# Side-chain swaps in a nanobody against a DUF1858 protein

The target is a DUF1858 domain-containing protein from Bacillota.

Target sequence: MAKFTPQSLVEDILNNPEAVKVVESLVPGVSKNPMIKMVKKFTLEKLSSLPQANLPKEKLDRLLQELNDKVKD

Starting nanobody, numbered sequentially along the chain: QVQLQESGGGLVQAGGSLRLSCAVSGSTSSILFTGWYRQAPGKQREFVASIASGGGTNYRDSVKGRFTISRDNAKNTVYLQMNSLKPEDTAVYYCNADEPDPDEEGDLLTYWGQGTQVTVSS

The predicted pose of the binder on its target:
Amino acid sequence: MAKFTPQSLVEDILNNPEAVKVVESLVPGVSKNPMIKMVKKFTLEKLSSLPQANLPKEKLDRLLQELNDKVKD
Amino acid sequence: QVQLQESGGGLVQAGGSLRLSCAVSGSTSSILFTGWYRQAPGKQREFVASIASGGGTNYRDSVKGRFTISRDNAKNTVYLQMNSLKPEDTAVYYCNADEPDPDEEGDLLTYWGQGTQVTVSS
């Protein structure tokens, strides 16, 4: 079972230091952006559904792949 | 509550430019995104551009390179600079703002302006 899925919350990433490092390597500065705390209860799928978030399905799939490849169970 | 007031619409010939403004007032500290949507007669409202509270922008593919969204934080105003306008850009343009919904965790509460007409003649 994958550790990170489209149903994962933003806070599930923020509370996992290995996951934060992966996200920072893809989008530098994102974990320190005050906006990220405002969406901590959103699922990744919900964010991907919002054009404003600029996380289309292709980017979400790549993010999940990187997280699951690099963050240990 | 958040209030939005659009301005700057009008009639322009193809190839021309317009600058839309959206004045944002009220309780603005929780706004995540401010942006523009448009609706042509008989069509669904469609995303045009957004600017995030952290400054990141996104655009509908058909307007990339022609439209620019920007924000003046001192004036609480968001702008849409529209260049190289085409007849297919004709629509009512709506400013919007999104914030986290305090009553529905994991969702947005969205505010809309009344819209401003943009008409591009051939």

Every structure and binding effect described here is computed, not measured.

## Serine 50 to histidine

With serine 50 to histidine, the predicted interface is far worse than that of the template, the best design so far. Ser50 in the binder's CDR2 sits against target Gln52, and the new design has no reliable pose. A ring may be too bulky here. The starting sequence stays the template.

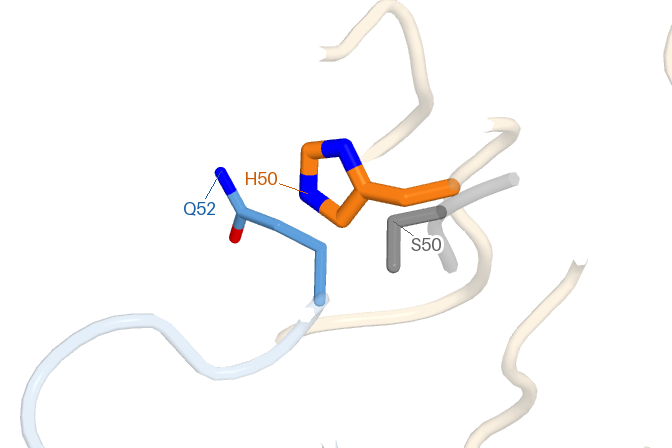
Serine 50 to histidine beside target Gln52, with the old side chain gray, the new one orange and target residues blue. These views use one predicted model apiece and draw its polar contacts as dashes; the text counts only contacts that most of the models share.

## Isoleucine 31 to lysine, aspartate 107 to glutamate

With both swaps, the target is expected to be held much more weakly. In the template, CDR1 Ile31 grazes target Met38, and CDR3 Asp107 forms a salt bridge with target Lys46. No dependable pose emerges to show which swap is responsible, and the pair is dropped.

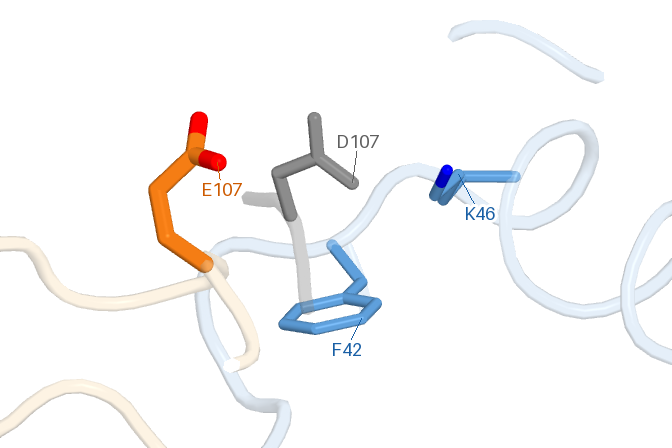
Aspartate 107 to glutamate, overlaid on the template's pose, with target Phe42 and Lys46.

## Serine 29 to glutamate, leucine 108 to valine

These swaps are predicted to be detrimental to binding and are not kept. CDR1 position 29 goes from no steady contact to brushing target Met38. CDR3 Val108 meets target Phe42 and Leu50, as leucine did, though perhaps less snugly. Binder Leu32 also loses target Met35.

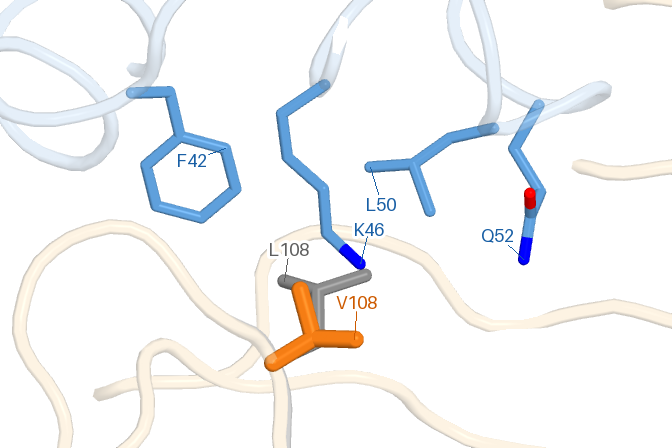
Leucine 108 to valine with target Phe42, Lys46, Leu50 and Gln52.

## Leucine 32 to phenylalanine, leucine 108 to phenylalanine

Modelling places this design far below the template, which stands. CDR1 Leu32 normally rests on target Met35, Met38 and Val39, and binder Leu108 on target Phe42 and Leu50. The new pose is uncertain. Although these patches are hydrophobic, one or both may not accommodate a rigid ring.

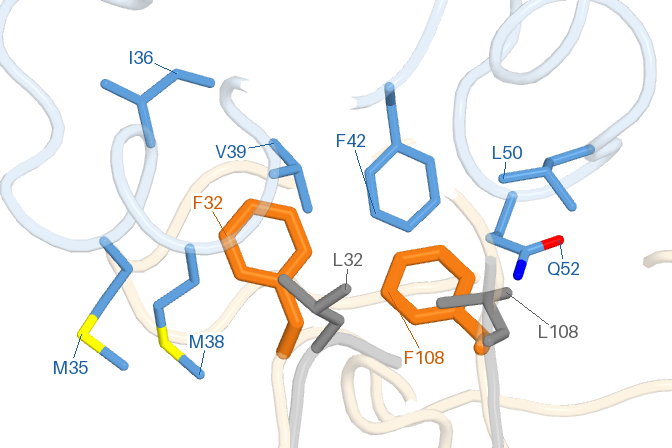
Both leucine-to-phenylalanine swaps, with target Met35, Met38, Val39, Phe42 and Leu50.

## Glycine 54 to histidine, aspartate 98 to glutamine

Versus the template, this design is predicted to be the weaker binder and is discarded. CDR2 Gly54 only skims target Asn33, whereas histidine hydrogen-bonds to it and contacts target Met35. CDR3 Gln98 preserves aspartate's hydrogen bond to target Gln52, but binder Leu32 loses target Val39. Added contacts do not guarantee improvement.

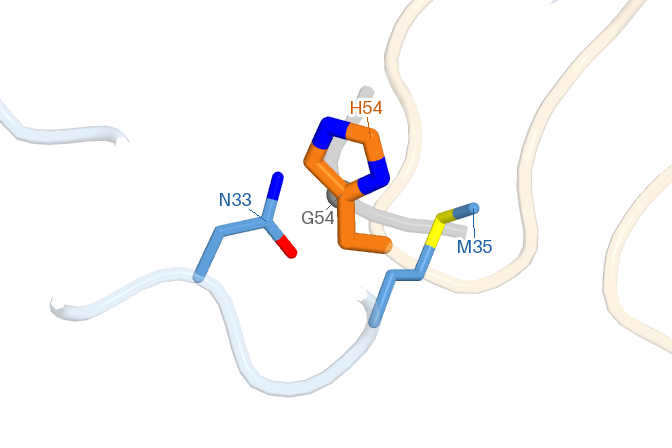
Glycine 54 to histidine with target Asn33 and Met35.

## Asparagine 58 to glycine

The predicted interface for this swap is far worse, so asparagine stays. CDR2 Asn58 hydrogen-bonds to the backbone of target Pro51 and leans on target Asn54. Glycine has no side chain to do either, which plausibly explains why the model cannot settle on a pose.

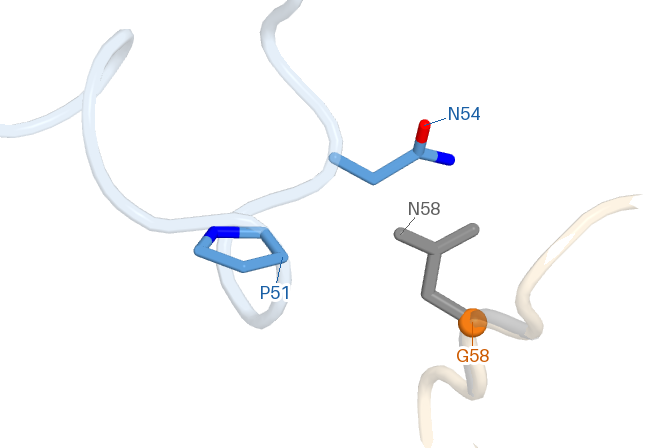
Asparagine 58 to glycine, overlaid on the template's pose, with target Pro51 and Asn54.

## Phenylalanine 33 to histidine, serine 50 to leucine

With this pair, the target is expected to be held far more weakly, and neither swap is kept. CDR1 Phe33 covers target Met35, Gln52 and Ala53, and binder Ser50 also meets Gln52. No convincing pose remains. A more polar ring at 33 or crowding at 50 could be responsible.

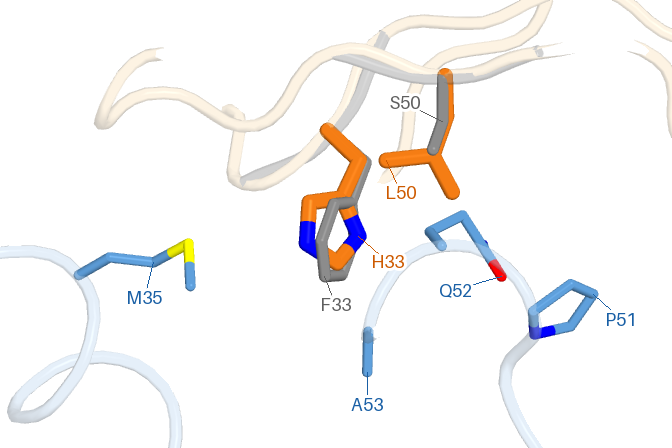
Phenylalanine 33 to histidine and serine 50 to leucine, overlaid on the template's pose, with target Met35, Pro51, Gln52 and Ala53.

## Leucine 32 to isoleucine, aspartate 98 to glutamate

These swaps are predicted to impair binding, so the template is unchanged. Binder Glu98 retains the hydrogen bond to target Gln52. Binder Ile32 keeps target Met35 and Met38 but misses Val39. Its branch nearer the backbone may fit less well, though the longer acid could also contribute.

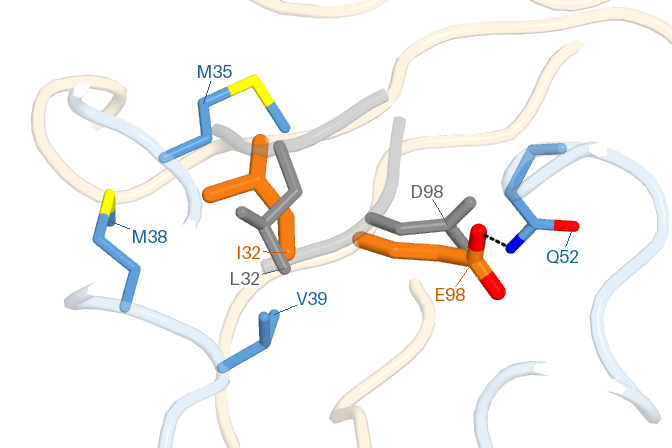
Leucine 32 to isoleucine and aspartate 98 to glutamate with target Met35, Met38, Val39 and Gln52.

## Glycine 106 to alanine

The calculation places this swap below the template, and glycine stays. Either residue at this CDR3 position only brushes target Lys41, Phe42 and Lys46, so contacts do not explain the result. The loop may need a backbone shape that glycine adopts more easily.

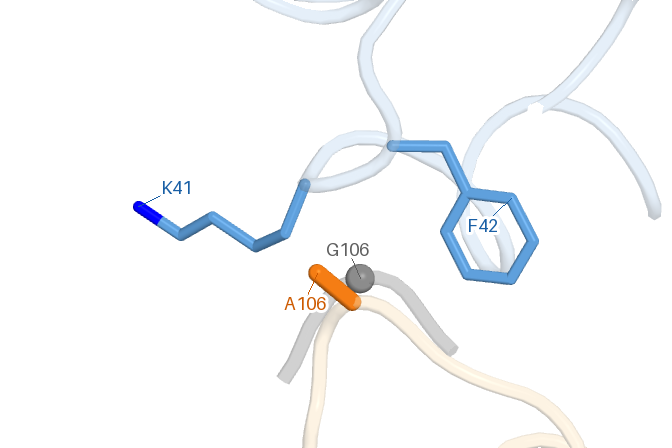
Glycine 106 to alanine with target Lys41 and Phe42.

## Leucine 32 to tyrosine, aspartate 107 to isoleucine

This design is predicted to be the weaker binder and is set aside. It docks differently: binder Tyr32 just grazes target Met38, giving up leucine's hydrophobic contacts. Binder Ile107 cannot form the salt bridge to target Lys46 and lies against target Lys40 instead. Either loss could favor the shift.

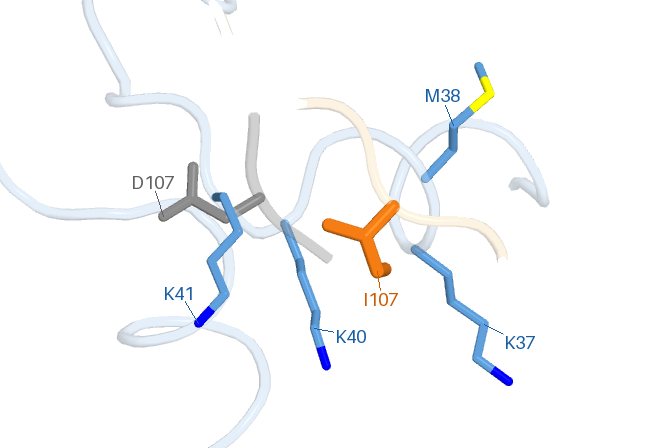
Aspartate 107 to isoleucine, with the template overlaid on this design's pose, near target Lys37, Met38, Lys40 and Lys41.

## Proline 100 to phenylalanine, glycine 106 to valine

The predicted interface for this pair is far worse, and the template stands. CDR3 Pro100 normally contacts target Met38, with binder Gly106 close to target Lys41 and Phe42. The new design lacks a trustworthy pose. Replacing both a proline and a glycine may reshape the loop.

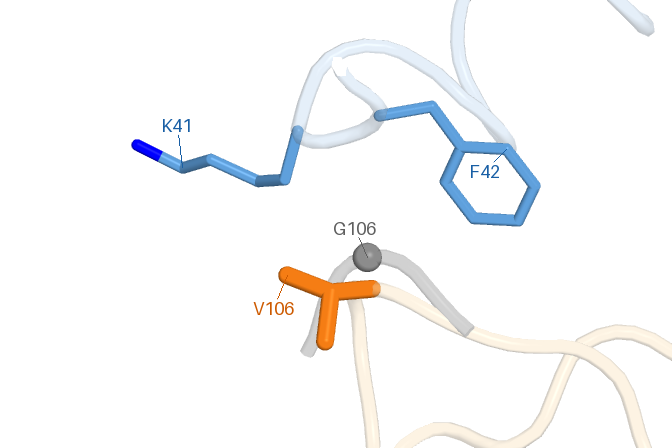
Glycine 106 to valine with target Lys41 and Phe42.

## Serine 29 to leucine, glycine 54 to leucine

With these leucines, the target is expected to be held much more weakly, so both are dropped. Binder Ser29 has no steady contact, and binder Gly54 only a faint one with target Asn33. These sparse contacts do not explain why the pose becomes unreliable.

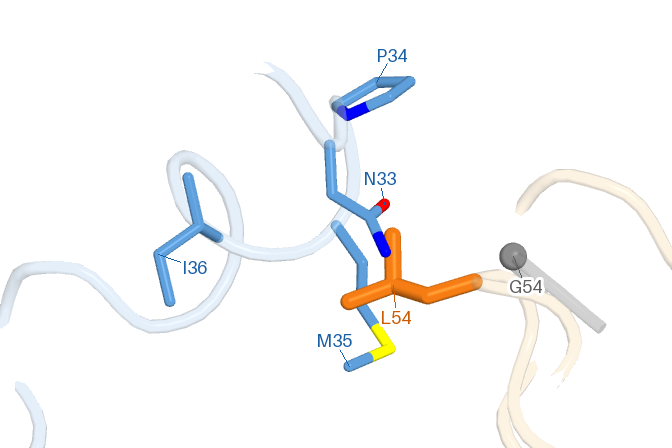
Glycine 54 to leucine, overlaid on the template's pose, with target Asn33, Pro34, Met35 and Ile36.

## Glycine 54 to asparagine

This swap is predicted to be roughly neutral for binding, and the template keeps glycine. Where glycine skims target Asn33, asparagine rests on target Met35, as neighboring binder Ser53 now does too. The position evidently has room for a side chain, but these polar residues may gain little against methionine.

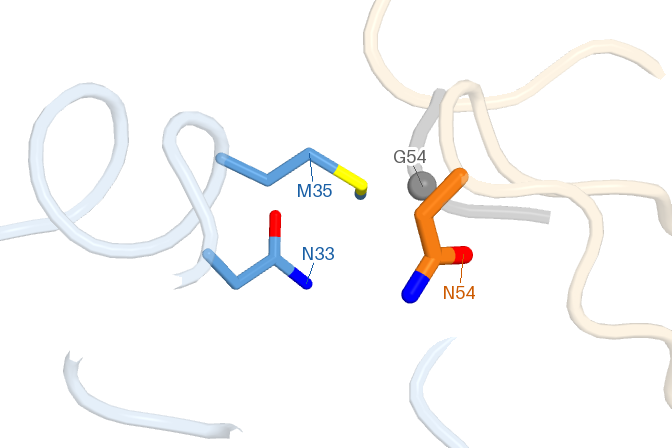
Glycine 54 to asparagine with target Asn33 and Met35.

## Glutamate 105 to proline

Modelling puts this swap far below the template, so it is not kept. CDR3 Glu105 lies against target Lys41, while the proline design finds no dependable pose. Proline removes a complementary charge and restricts the backbone, and either could matter.

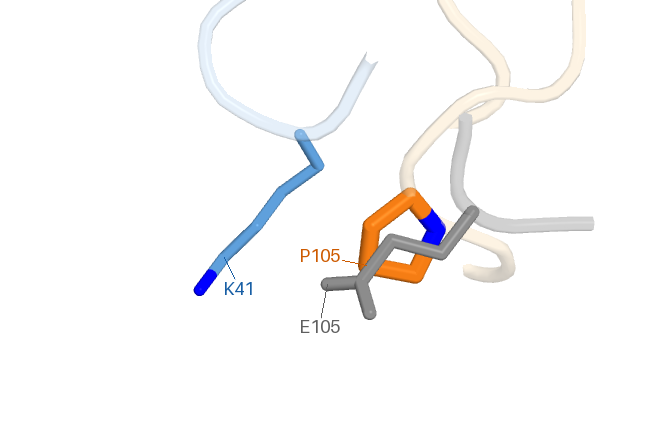
Glutamate 105 to proline, overlaid on the template's pose, with target Lys41.

## Leucine 32 to tyrosine, asparagine 58 to lysine

Versus the template, this is predicted to be a much weaker binder and is discarded. The swaps replace binder Leu32 on the target's methionine patch and the amide that bonds to target Pro51. The pose is unresolved, and both positions have already changed in designs that fare poorly.

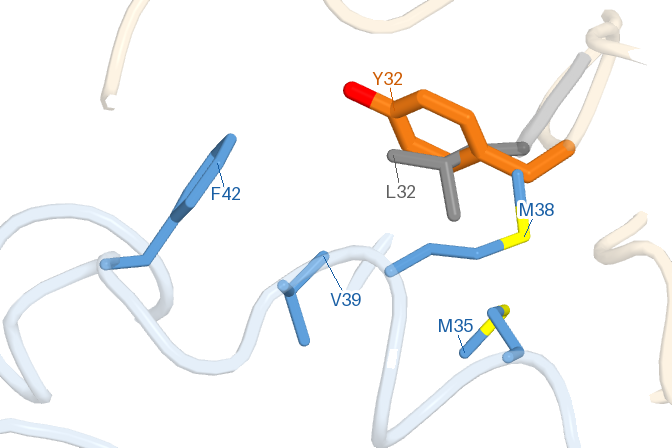
Leucine 32 to tyrosine, overlaid on the template's pose, with target Met35, Met38, Val39 and Phe42.

## Leucine 32 to valine, serine 50 to isoleucine

The predicted interface for these swaps is far worse, leaving the template in place. No reliable pose forms. Binder Val32 may fall short of leucine's reach across target Met35, Met38 and Val39, while binder Ile50 may crowd target Gln52, as suspected for histidine and leucine.

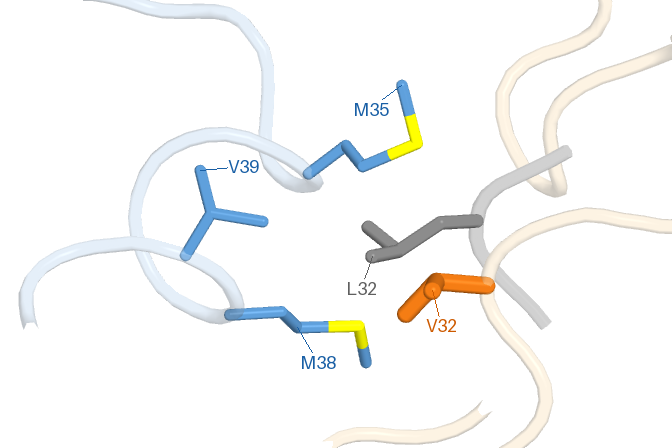
Leucine 32 to valine with target Met35, Met38 and Val39.

## Aspartate 98 to leucine, aspartate 107 to glutamate

With this pair, the target is expected to be held more tightly, and the design becomes the template. Binder Leu98 gives up the hydrogen bond to target Gln52, only lightly touching it and target Leu50, but framework Tyr37 now bonds to Gln52. Binder Glu107 keeps the salt bridge to target Lys46, which binder Leu108 now contacts too.

Shedding a charge beside target Leu50 may help while Gln52 keeps a partner, though neither swap is tested alone. Since Glu107 is tolerated here, binder Lys31 looks the likelier cause of their earlier poor result.

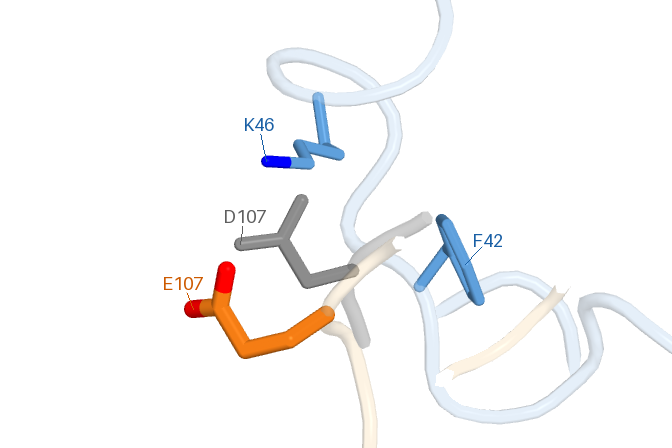
Aspartate 107 to glutamate with target Phe42 and Lys46.

## Serine 53 to valine

Applied to the new template, this swap is predicted to benefit binding and is carried forward. CDR2 Ser53 only grazes target Met35, whereas valine nestles against it and target Pro34. Binder Leu32 and Ala52 lose their contacts with Met35, but a nonpolar side chain on this nonpolar helical patch appears to more than compensate.

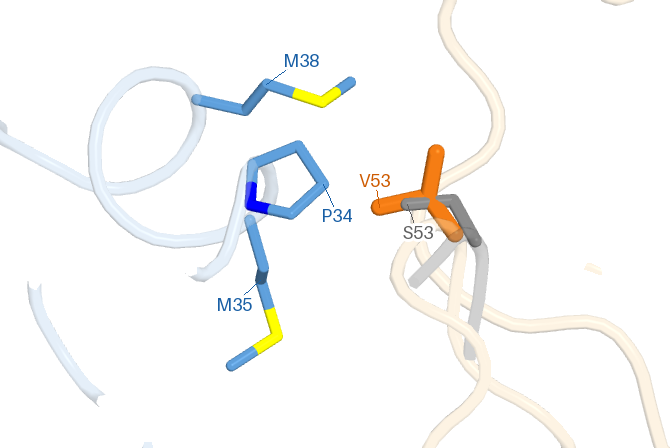
Serine 53 to valine with target Pro34, Met35 and Met38.

## What the target wants

The best design carries serine 53 to valine, aspartate 98 to leucine and aspartate 107 to glutamate. It has a confidently modelled interface and is predicted to bind far better than the start.

Final sequence: QVQLQESGGGLVQAGGSLRLSCAVSGSTSSILFTGWYRQAPGKQREFVASIAVGGGTNYRDSVKGRFTISRDNAKNTVYLQMNSLKPEDTAVYYCNALEPDPDEEGELLTYWGQGTQVTVSS

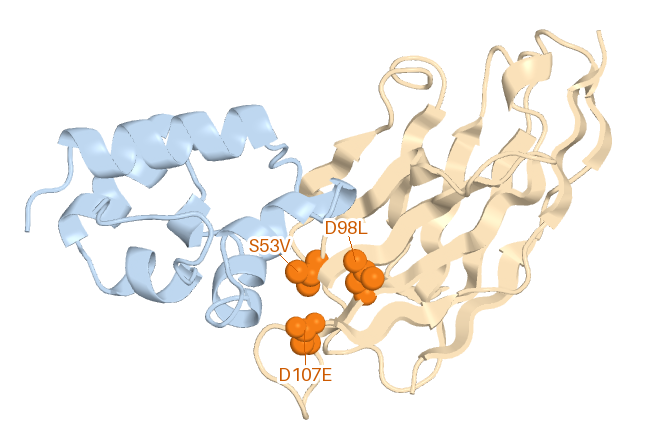
The final complex, with the target pale blue, the binder pale orange and the swapped side chains as orange spheres.

The predictions favor closely fitted hydrophobic side chains. Binder Val53 covers target Pro34 and Met35, binder Leu32 target Met38 and Val39, and binder Phe33 target Met35, Gln52 and Ala53. Binder Leu108 lies on target Phe42, Lys46 and Leu50.

Around target Pro51 and Gln52, they favor hydrogen bonds from binder Asn58 and Tyr37, with packing from binder Phe47, Leu98 and a small Ser50. Acids at binder positions 105 and 107 complement target Lys41 and Lys46.

The clearest swaps to avoid, each tested alone, are histidine at binder position 50, glycine at 58, proline at 105 and alanine at 106. Every design replacing binder Leu32 or Leu108 is also predicted to bind worse, though always with a second swap present.